A glycine ends the chain of the molybdopterin synthase sulfur carrier subunit, and in this protein family it is the residue that carries sulfur for molybdenum cofactor synthesis. Our target is that subunit, from Planctomycetota, and our binder is a helical miniprotein of 91 residues.

Target sequence: MGRVADEGIMLQVKLFAQARQLAGSTQIELPWSDGQNVSRLKTELGQRCPALVPLIPSLLVAINNVYAANEAEIRCSDEVACFPPVSGG

Starting binder: QPEKDAKEIVKLLIKLFEKGDEAVEELASMFMTFVANGGRLSKKDLKKLARLFAKVIVKYGFDGILKILEKSKSKNYRELAKLVKEEMKKQ

Computed backbone of the complex, before any changes:
């Protein structure tokens, strides 16, 4: 019986500053899947919230309060936060 | 360990973010940019980051952030600490 969708693990992703403003929310829920990493997270963010797409390539990600590169693995229990970089403008 | 110093600061900024203060949001984004760039920003951006830190530290009484920066083994974090102290004198 296909209970996978009902028992799917949801990852809470906090959004800061311009990312929050573009998304219209302080956080987004994404399904967690085995092998999840920052790069896939960014792809899924853009799919879930198209308004974030222009920001995605430069988006900075922290996993459990530590800056994480695109290849960094995300576990189902991790806390994830996303920050746009701030250029000197 | 600059990564450990950054983690402690980021943890605090994320907690303060929940209070809805826009200055904390901007500080968190700008500090994350500083971390991602290996502790390097333009002089203009470093001064802006220092002003945001000074404002948040004075507003919330978080001298501990300044001490983390001052005691860091990273030269770039210690330089930021000097700039934060200079900005706090202007308050």
């Amino acid at each position: 019986m296909g209970r996978v969708a009902d028992e799917g693990i949801m990852l809470q992703v906090k959004l800061f500053a311009q990312a929050r403003q573009l998304a219209g929310s302080t956080q987004i829920e994404l399904p967690w899947s085995d092998g999840q990493n920052v790069s896939r997270l960014k792809t899924e963010l853009g799919q879930r919230c198209p308004a974030l797409v222009p920001l995605i390539p430069s988006l900075l990600v922290a996993i459990n309060n530590v800056y994480a590169a695109n290849e960094a693995e995300i576990r189902c229990s991790d806390e994830v936060a996303c920050f746009p970089p701030v250029s000197g403008g | 360990q600059p990564e450990k110093d950054a983690k402690e600061i980021v943890k605090l900024l994320i907690k303060l973010f929940e209070k809805g203060d826009e200055a904390v949001e901007e500080l968190a984004s700008m500090f994350m940019t500083f971390v991602a760039n290996g502790g390097r920003l333009s002089k203009k951006d470093l001064k802006k980051l220092a002003r945001l830190f000074a404002k948040v530290i004075v507003k919330y009484g978080f001298d501990g952030i300044l001490k983390i920066l001052e005691k860091s083994k990273s030269k770039n974090y210690r330089e930021l600490a000097k700039l934060v102290k200079e900005e706090m004198k202007k308050q």

The binder's first helix lies against target Asn65, Val66, Phe16 and Phe83. Its second runs from target Ala17 and Arg20, across both phenylalanines, to Leu60, Tyr67 and Val86. Its third reaches the tail that ends in Gly89.

Each round edits the best design so far, called the template, and is compared with it. All structures and binding effects here are computed predictions, and they may be mistaken.

Round 1 changes binder Glu25 to Asp in the second helix, and the design is predicted to bind better. Both acids form a salt bridge with target Arg20 and a hydrogen bond to the Ala17 backbone, but Asp also nestles against Phe16 and Ala17. The shorter side chain probably makes a snugger fit, although binder Met32 loses touch with target Leu60. Asp25 enters the template.

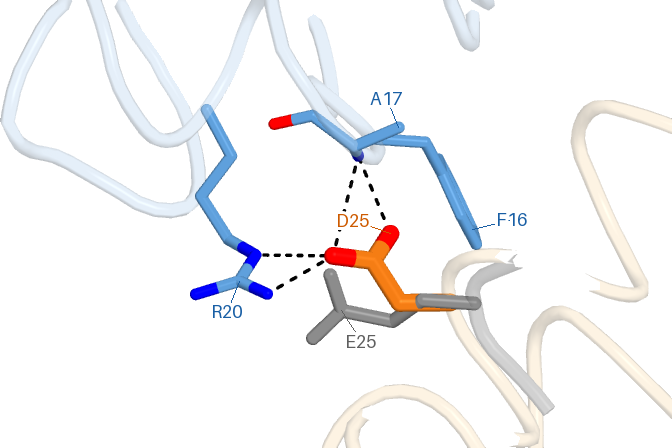
Binder Glu25 to Asp beside target Phe16, Ala17 and Arg20, with the old side chain gray, the new one orange and target residues blue. Here and below, any dashes link polar atoms that lie close in one sampled model; only those that persist from model to model count as bonds in the text.

Round 2 changes Ala36 to Ile, further along that helix, and gives a poorer predicted binder. Alanine sits against target Leu60 and Tyr67, whereas the Ile variant cannot be placed reliably on the target. The patch is hydrophobic, but it may lack room for a branched side chain. Ala36 stays.

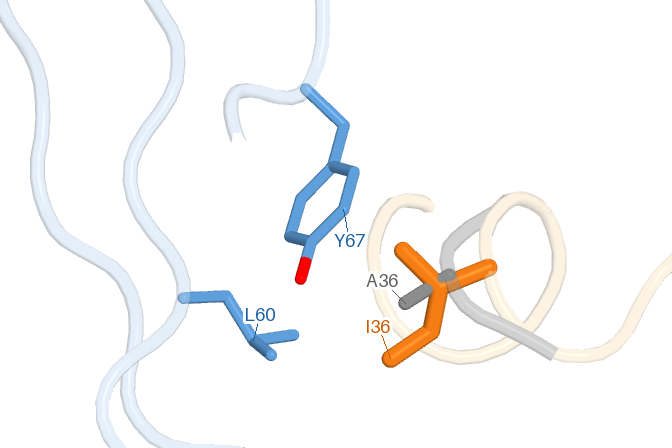
Binder Ala36 to Ile, with target Leu60 and Tyr67.

In round 3, the neighboring Val35 to Lys is predicted to bind worse. Valine only grazes target Tyr67, and with lysine the arrangement of the complex becomes uncertain. So light a contact explains little, though a long, charged chain may be awkward beside a hydrophobic patch. Val35 is retained.

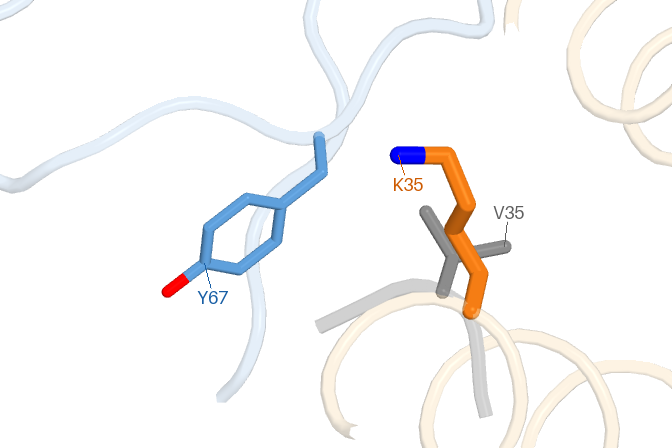
Binder Val35 to Lys, with target Tyr67.

Round 4 takes Val10 to Ala in the first helix, and the result is a far poorer predicted binder. Valine rests against target Asn65, and without it no dependable binding mode emerges. Removing its methyl groups plausibly leaves a gap at the interface or within the binder. The edit is dropped.

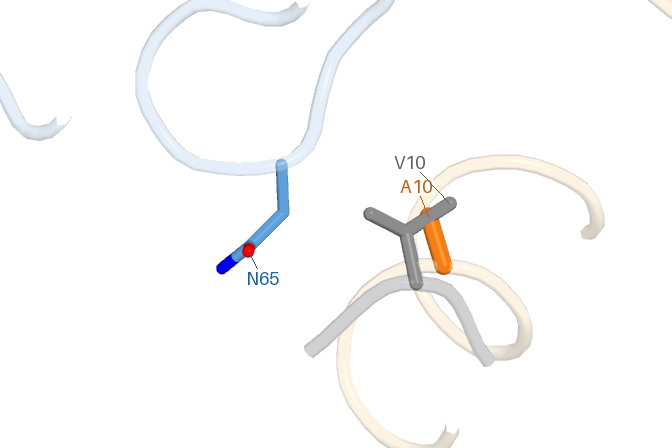
Binder Val10 to Ala, with target Asn65.

With Val10 to Thr, round 5 is predicted to bind about as well as the template. Threonine keeps the contact with target Asn65, and binder Met32 regains target Leu60. Threonine has nearly valine's shape, so the two substitutions together suggest that filling this space matters more than being strictly nonpolar. The template keeps valine.

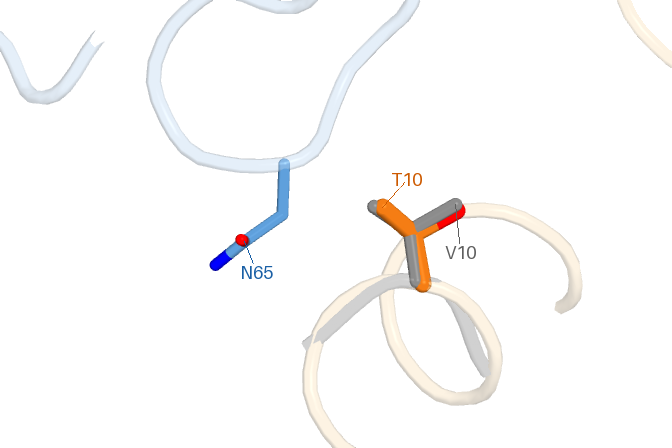
Binder Val10 to Thr, with target Asn65.

Round 6 changes Asp25 to Tyr, and the design is predicted to bind far worse. Aspartate engages target Phe16, Ala17 and Arg20, while the tyrosine variant has no trustworthy placement. A bulky neutral ring cannot form the salt bridge and probably crowds the loop. Asp25 remains.

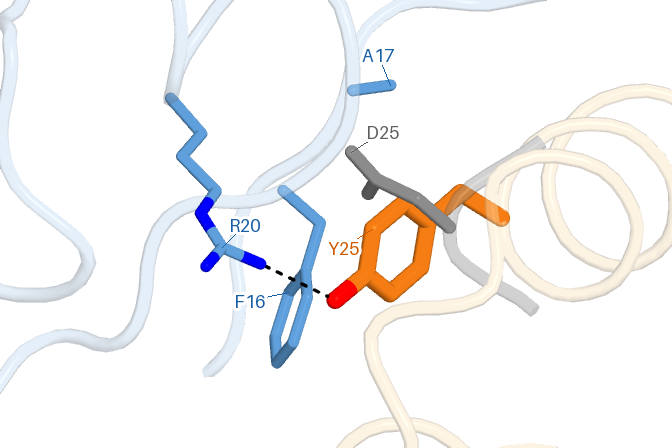
Binder Asp25 to Tyr, with target Phe16, Ala17 and Arg20.

Round 7 combines Ala6 to Pro, Met30 to Lys and Ala36 to Asp, yielding a poorer predicted binder. Position 6 still brushes target Asn65, position 30 still meets Val86, and Asp36 adds a hydrogen bond to Tyr67 while staying against Leu60. Elsewhere, binder Ser29 gains a bond to the target Pro84 backbone, but Asp25 loses its bond to Ala17 and Ile14 leaves Phe83. Proline in a helix or new charges near hydrophobic residues could be responsible, and this round cannot separate them. None is kept.

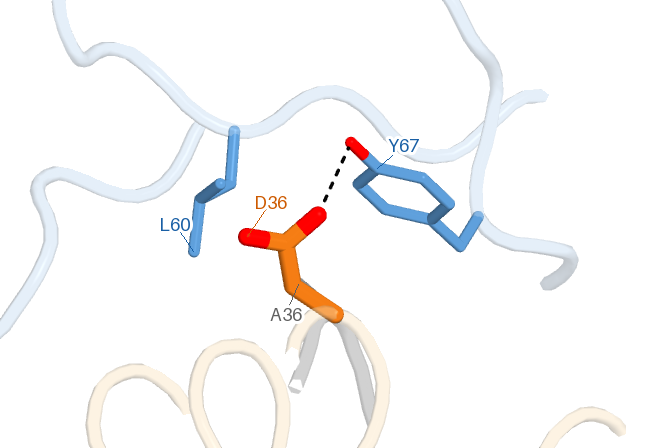
Binder Ala36 to Asp, with target Leu60 and Tyr67.

Round 8 changes Gly20 to Glu, in the loop between the first two helices, and produces a better predicted binder. Glycine has no lasting contact, whereas glutamate reaches target Thr26. Binder Phe17 picks up target Lys14 and Gln27, and the bond from binder Ser29 to target Pro84 forms, though binder Ile14 loses target Lys14. The benefit may come from the new contact or from a resettling of this end of the binder. Glu20 is carried forward.

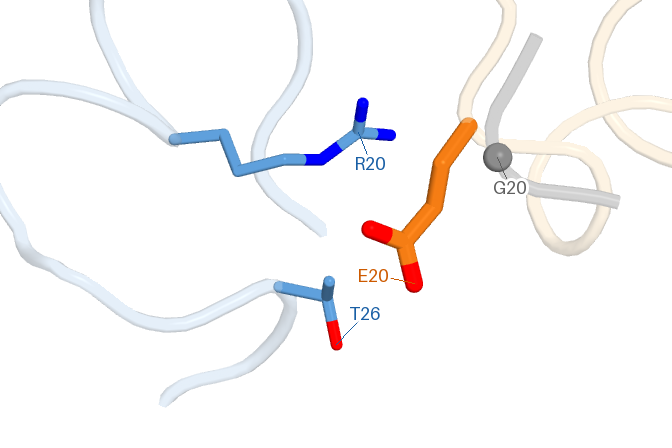
Binder Gly20 to Glu, with target Arg20 and Thr26.

In round 9, Phe17 to Gln in the first helix is predicted to bind far better. The ring lies against target Lys14, Phe16, Thr26 and Gln27. Glutamine gives up Gln27, keeps the others and hydrogen-bonds to the backbone of Leu15 and Thr26. Binder Ile14 also gains target Lys14 and Ala81, while the Ser29 bond lapses. Exposed backbone groups need polar partners, which an amide supplies and a phenyl ring cannot, and this likely explains the gain. Gln17 joins the template.

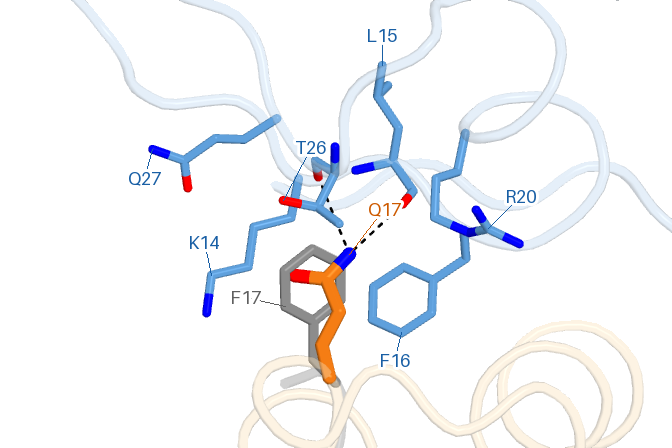
Binder Phe17 to Gln, with target Lys14, Leu15, Phe16, Arg20, Thr26 and Gln27.

Round 10, Lys44 to Glu in the third helix, leaves predicted binding essentially unchanged. Neither side chain holds a steady contact with the target, which is presumably why reversing the charge matters so little. Lys44 stays.

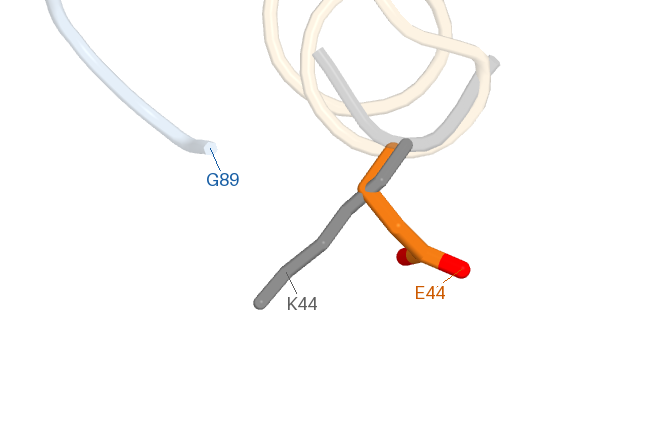
Binder Lys44 to Glu, with target Gly89.

Round 11 brings together Lys11 to Arg, Asp25 to Pro and Met32 to Pro, and the design is a far poorer predicted binder. In the template, Lys11 meets target Asn65, Asp25 holds the Ala17 backbone and Arg20, and Met32 covers Leu60, Tyr67 and Phe83. The variant cannot be positioned with confidence. Proline lacks the backbone NH that a helix uses, so distortion of the second helix is plausible, but no single edit can be blamed. All are discarded.

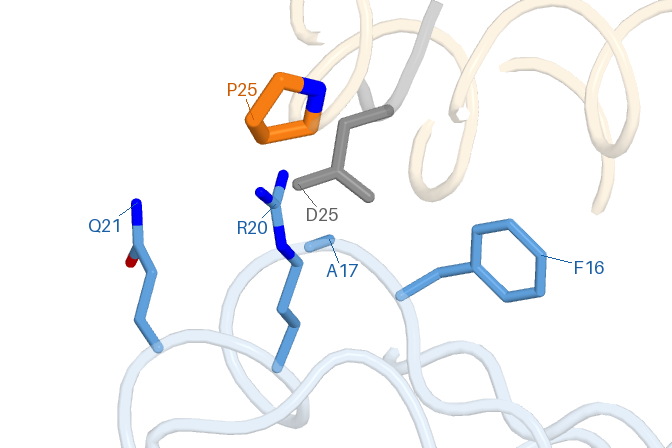
Binder Asp25 to Pro, with target Phe16, Ala17, Arg20 and Gln21.

Round 12 trims Ala28 to Gly in the second helix, and the design is predicted to bind worse. Alanine's methyl group presses against target Phe16 and Phe83, which glycine only skims. Binder Glu20 takes up target Thr26 as Gln17 loses its snug fit there, and the Ser29 bond returns. Lost hydrophobic contact and a more flexible helix are both reasonable explanations. Ala28 is retained.

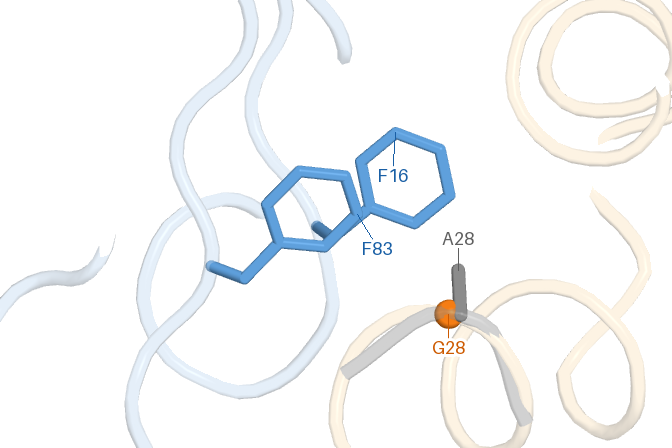
Binder Ala28 to Gly, with target Phe16 and Phe83.

For round 13, Glu22 to Ile early in the second helix, predicted binding is about the same. Neither residue settles against the target, so the added hydrophobic surface apparently has nothing to cover. The template is unchanged.

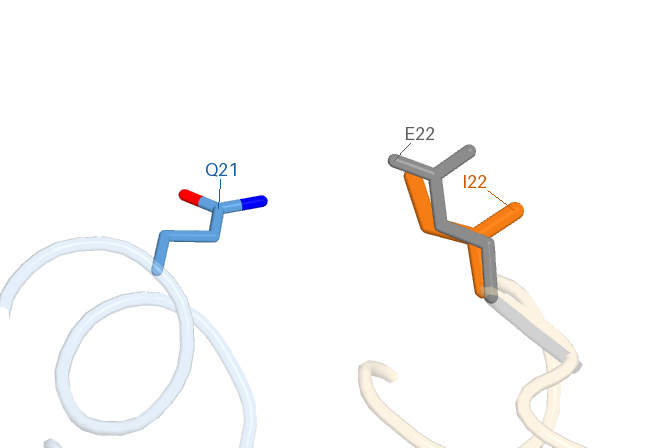
Binder Glu22 to Ile, with target Gln21.

Round 14 makes Ala36 to Asp on its own, and this design is predicted to bind far worse. Aspartate again contacts target Leu60 and Tyr67 and hydrogen-bonds to the tyrosine. The Ser29 bond appears, while binder Gln17 loosens against target Thr26. Stripping water from a carboxylate probably costs more than the new bond repays. Taken with the isoleucine result, this suggests a position suited to something both small and nonpolar. Alanine stays.

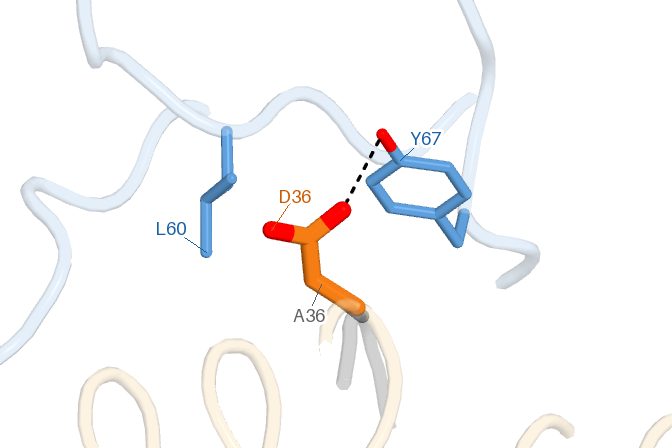
Binder Ala36 to Asp, with target Leu60 and Tyr67.

In round 15, Glu3 to Ala near the start of the first helix is predicted to bind much as the template does. A glancing contact with target Val66 disappears and the Ser29 bond forms. That bond has now accompanied better, worse and neutral outcomes, so it is a poor guide by itself. The edit is not adopted.

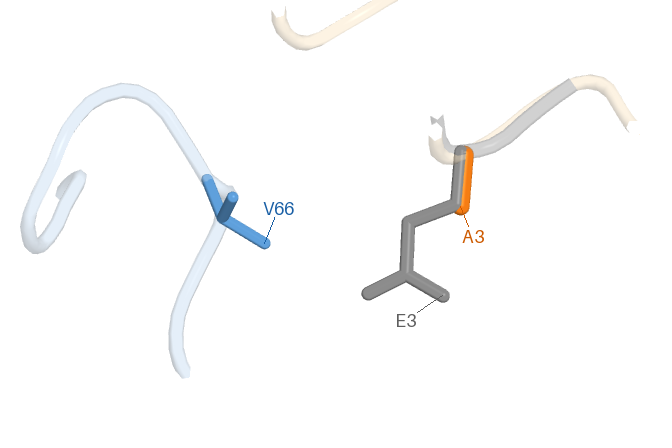
Binder Glu3 to Ala, with target Val66.

Round 16 shortens Glu22 to Asp and gives an equivalent predicted binder. Unlike glutamate, aspartate forms a salt bridge with target Arg20. It may add little because it is exposed to water and binder Asp25 already pairs with that arginine. Glu22 remains.

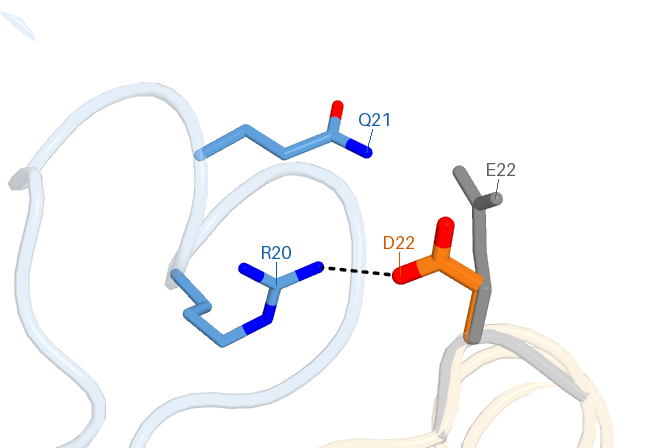
Binder Glu22 to Asp, with target Arg20 and Gln21.

Round 17 combines Glu3 to Lys, Met30 to Tyr and Asp45 to Asn, and the design is predicted to bind better. Lys3 loses the faint contact with target Val66, and Tyr30 takes over methionine's place against Val86. In the template, Asp45 merely brushes target Gly88 and Gly89, whereas Asn45 hydrogen-bonds to the backbone of Ser87 and Gly89. Binder Thr33 gains close contact with target Val86, Leu41 meets Gly89, and the Ser29 bond forms. A neutral amide may suit the negatively charged chain end better than an acid does, but the credit belongs to the set. All three are carried forward.

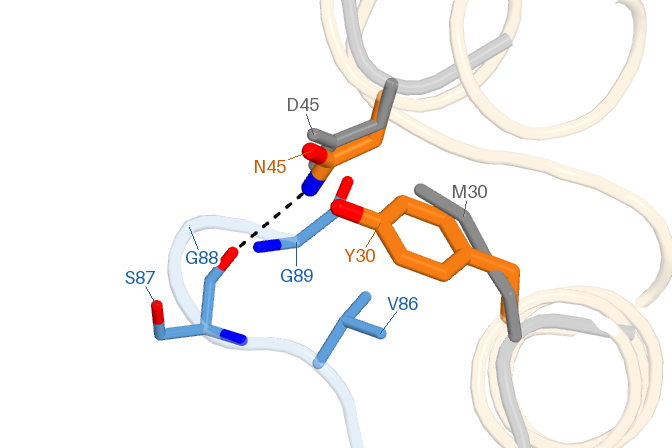
Binder Asp45 to Asn and Met30 to Tyr, with target Val86, Ser87, Gly88 and Gly89.

Round 18 changes Gln17 to His, and predicted binding holds level. Histidine reproduces glutamine's contacts with target Lys14, Phe16 and Thr26 and its bonds to the Leu15 and Thr26 backbone, while binder Glu20 touches Thr26. Since a polar ring serves here, phenylalanine's drawback was probably its inability to hydrogen-bond. Gln17 stays.

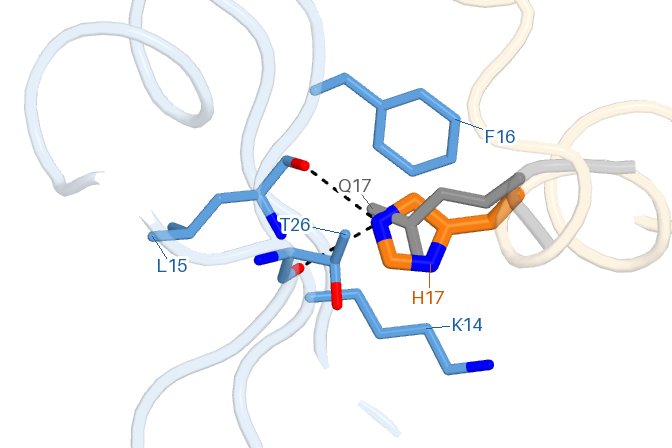
Binder Gln17 to His, with target Lys14, Leu15, Phe16 and Thr26.

The best design overall is the one from round 17, carrying Lys3, Gln17, Glu20, Asp25, Tyr30 and Asn45. It is predicted to bind far better than the starting binder, with a confidently modelled interface.

Final binder: QPKKDAKEIVKLLIKLQEKEDEAVDELASYFMTFVANGGRLSKKNLKKLARLFAKVIVKYGFDGILKILEKSKSKNYRELAKLVKEEMKKQ

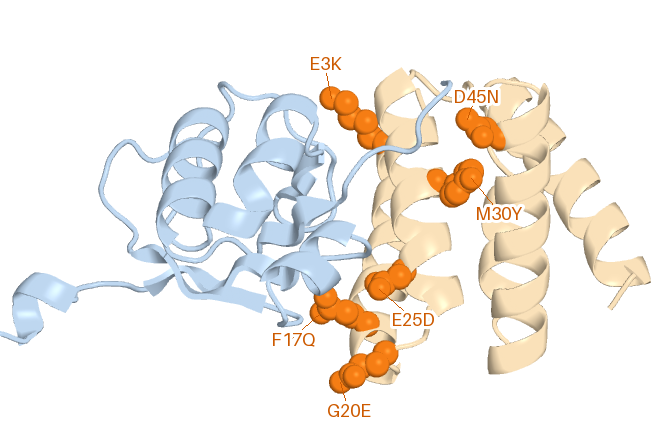
The final complex, with the target pale blue, the binder pale orange and side chains that differ from the start as orange spheres.

For this target, the predictions favor a close-fitting hydrophobic center with polar partners for the exposed backbone around it. Binder Ile14, Ala28 and Met32 cover the target's Phe16 and Phe83 patch, and Val35 and Ala36 extend the coverage toward Tyr67 and Leu60. Alanine is preferred at 28 and 36, and position 10 wants a valine-sized side chain against target Asn65.

At the rim, the predictions favor Gln or His at binder position 17 for the target Leu15 and Thr26 backbone, a short acid at 25 for Ala17 and Arg20, and Glu over Gly at 20. Along the target's tail, binder Ser29, Thr33, Ser42 and Asn45 hydrogen-bond to the backbone and Tyr30 lies against Val86, although their separate contributions are untested. Binder positions 3, 22 and 44 appear tolerant.

The predictions argue against bulk or charge at binder position 36, lysine at 35, a large ring at 25, shrinking 10 or 28 and, less certainly, proline in the contacting helices. A new hydrogen bond or salt bridge seems to help only where the side chain also suits its surroundings.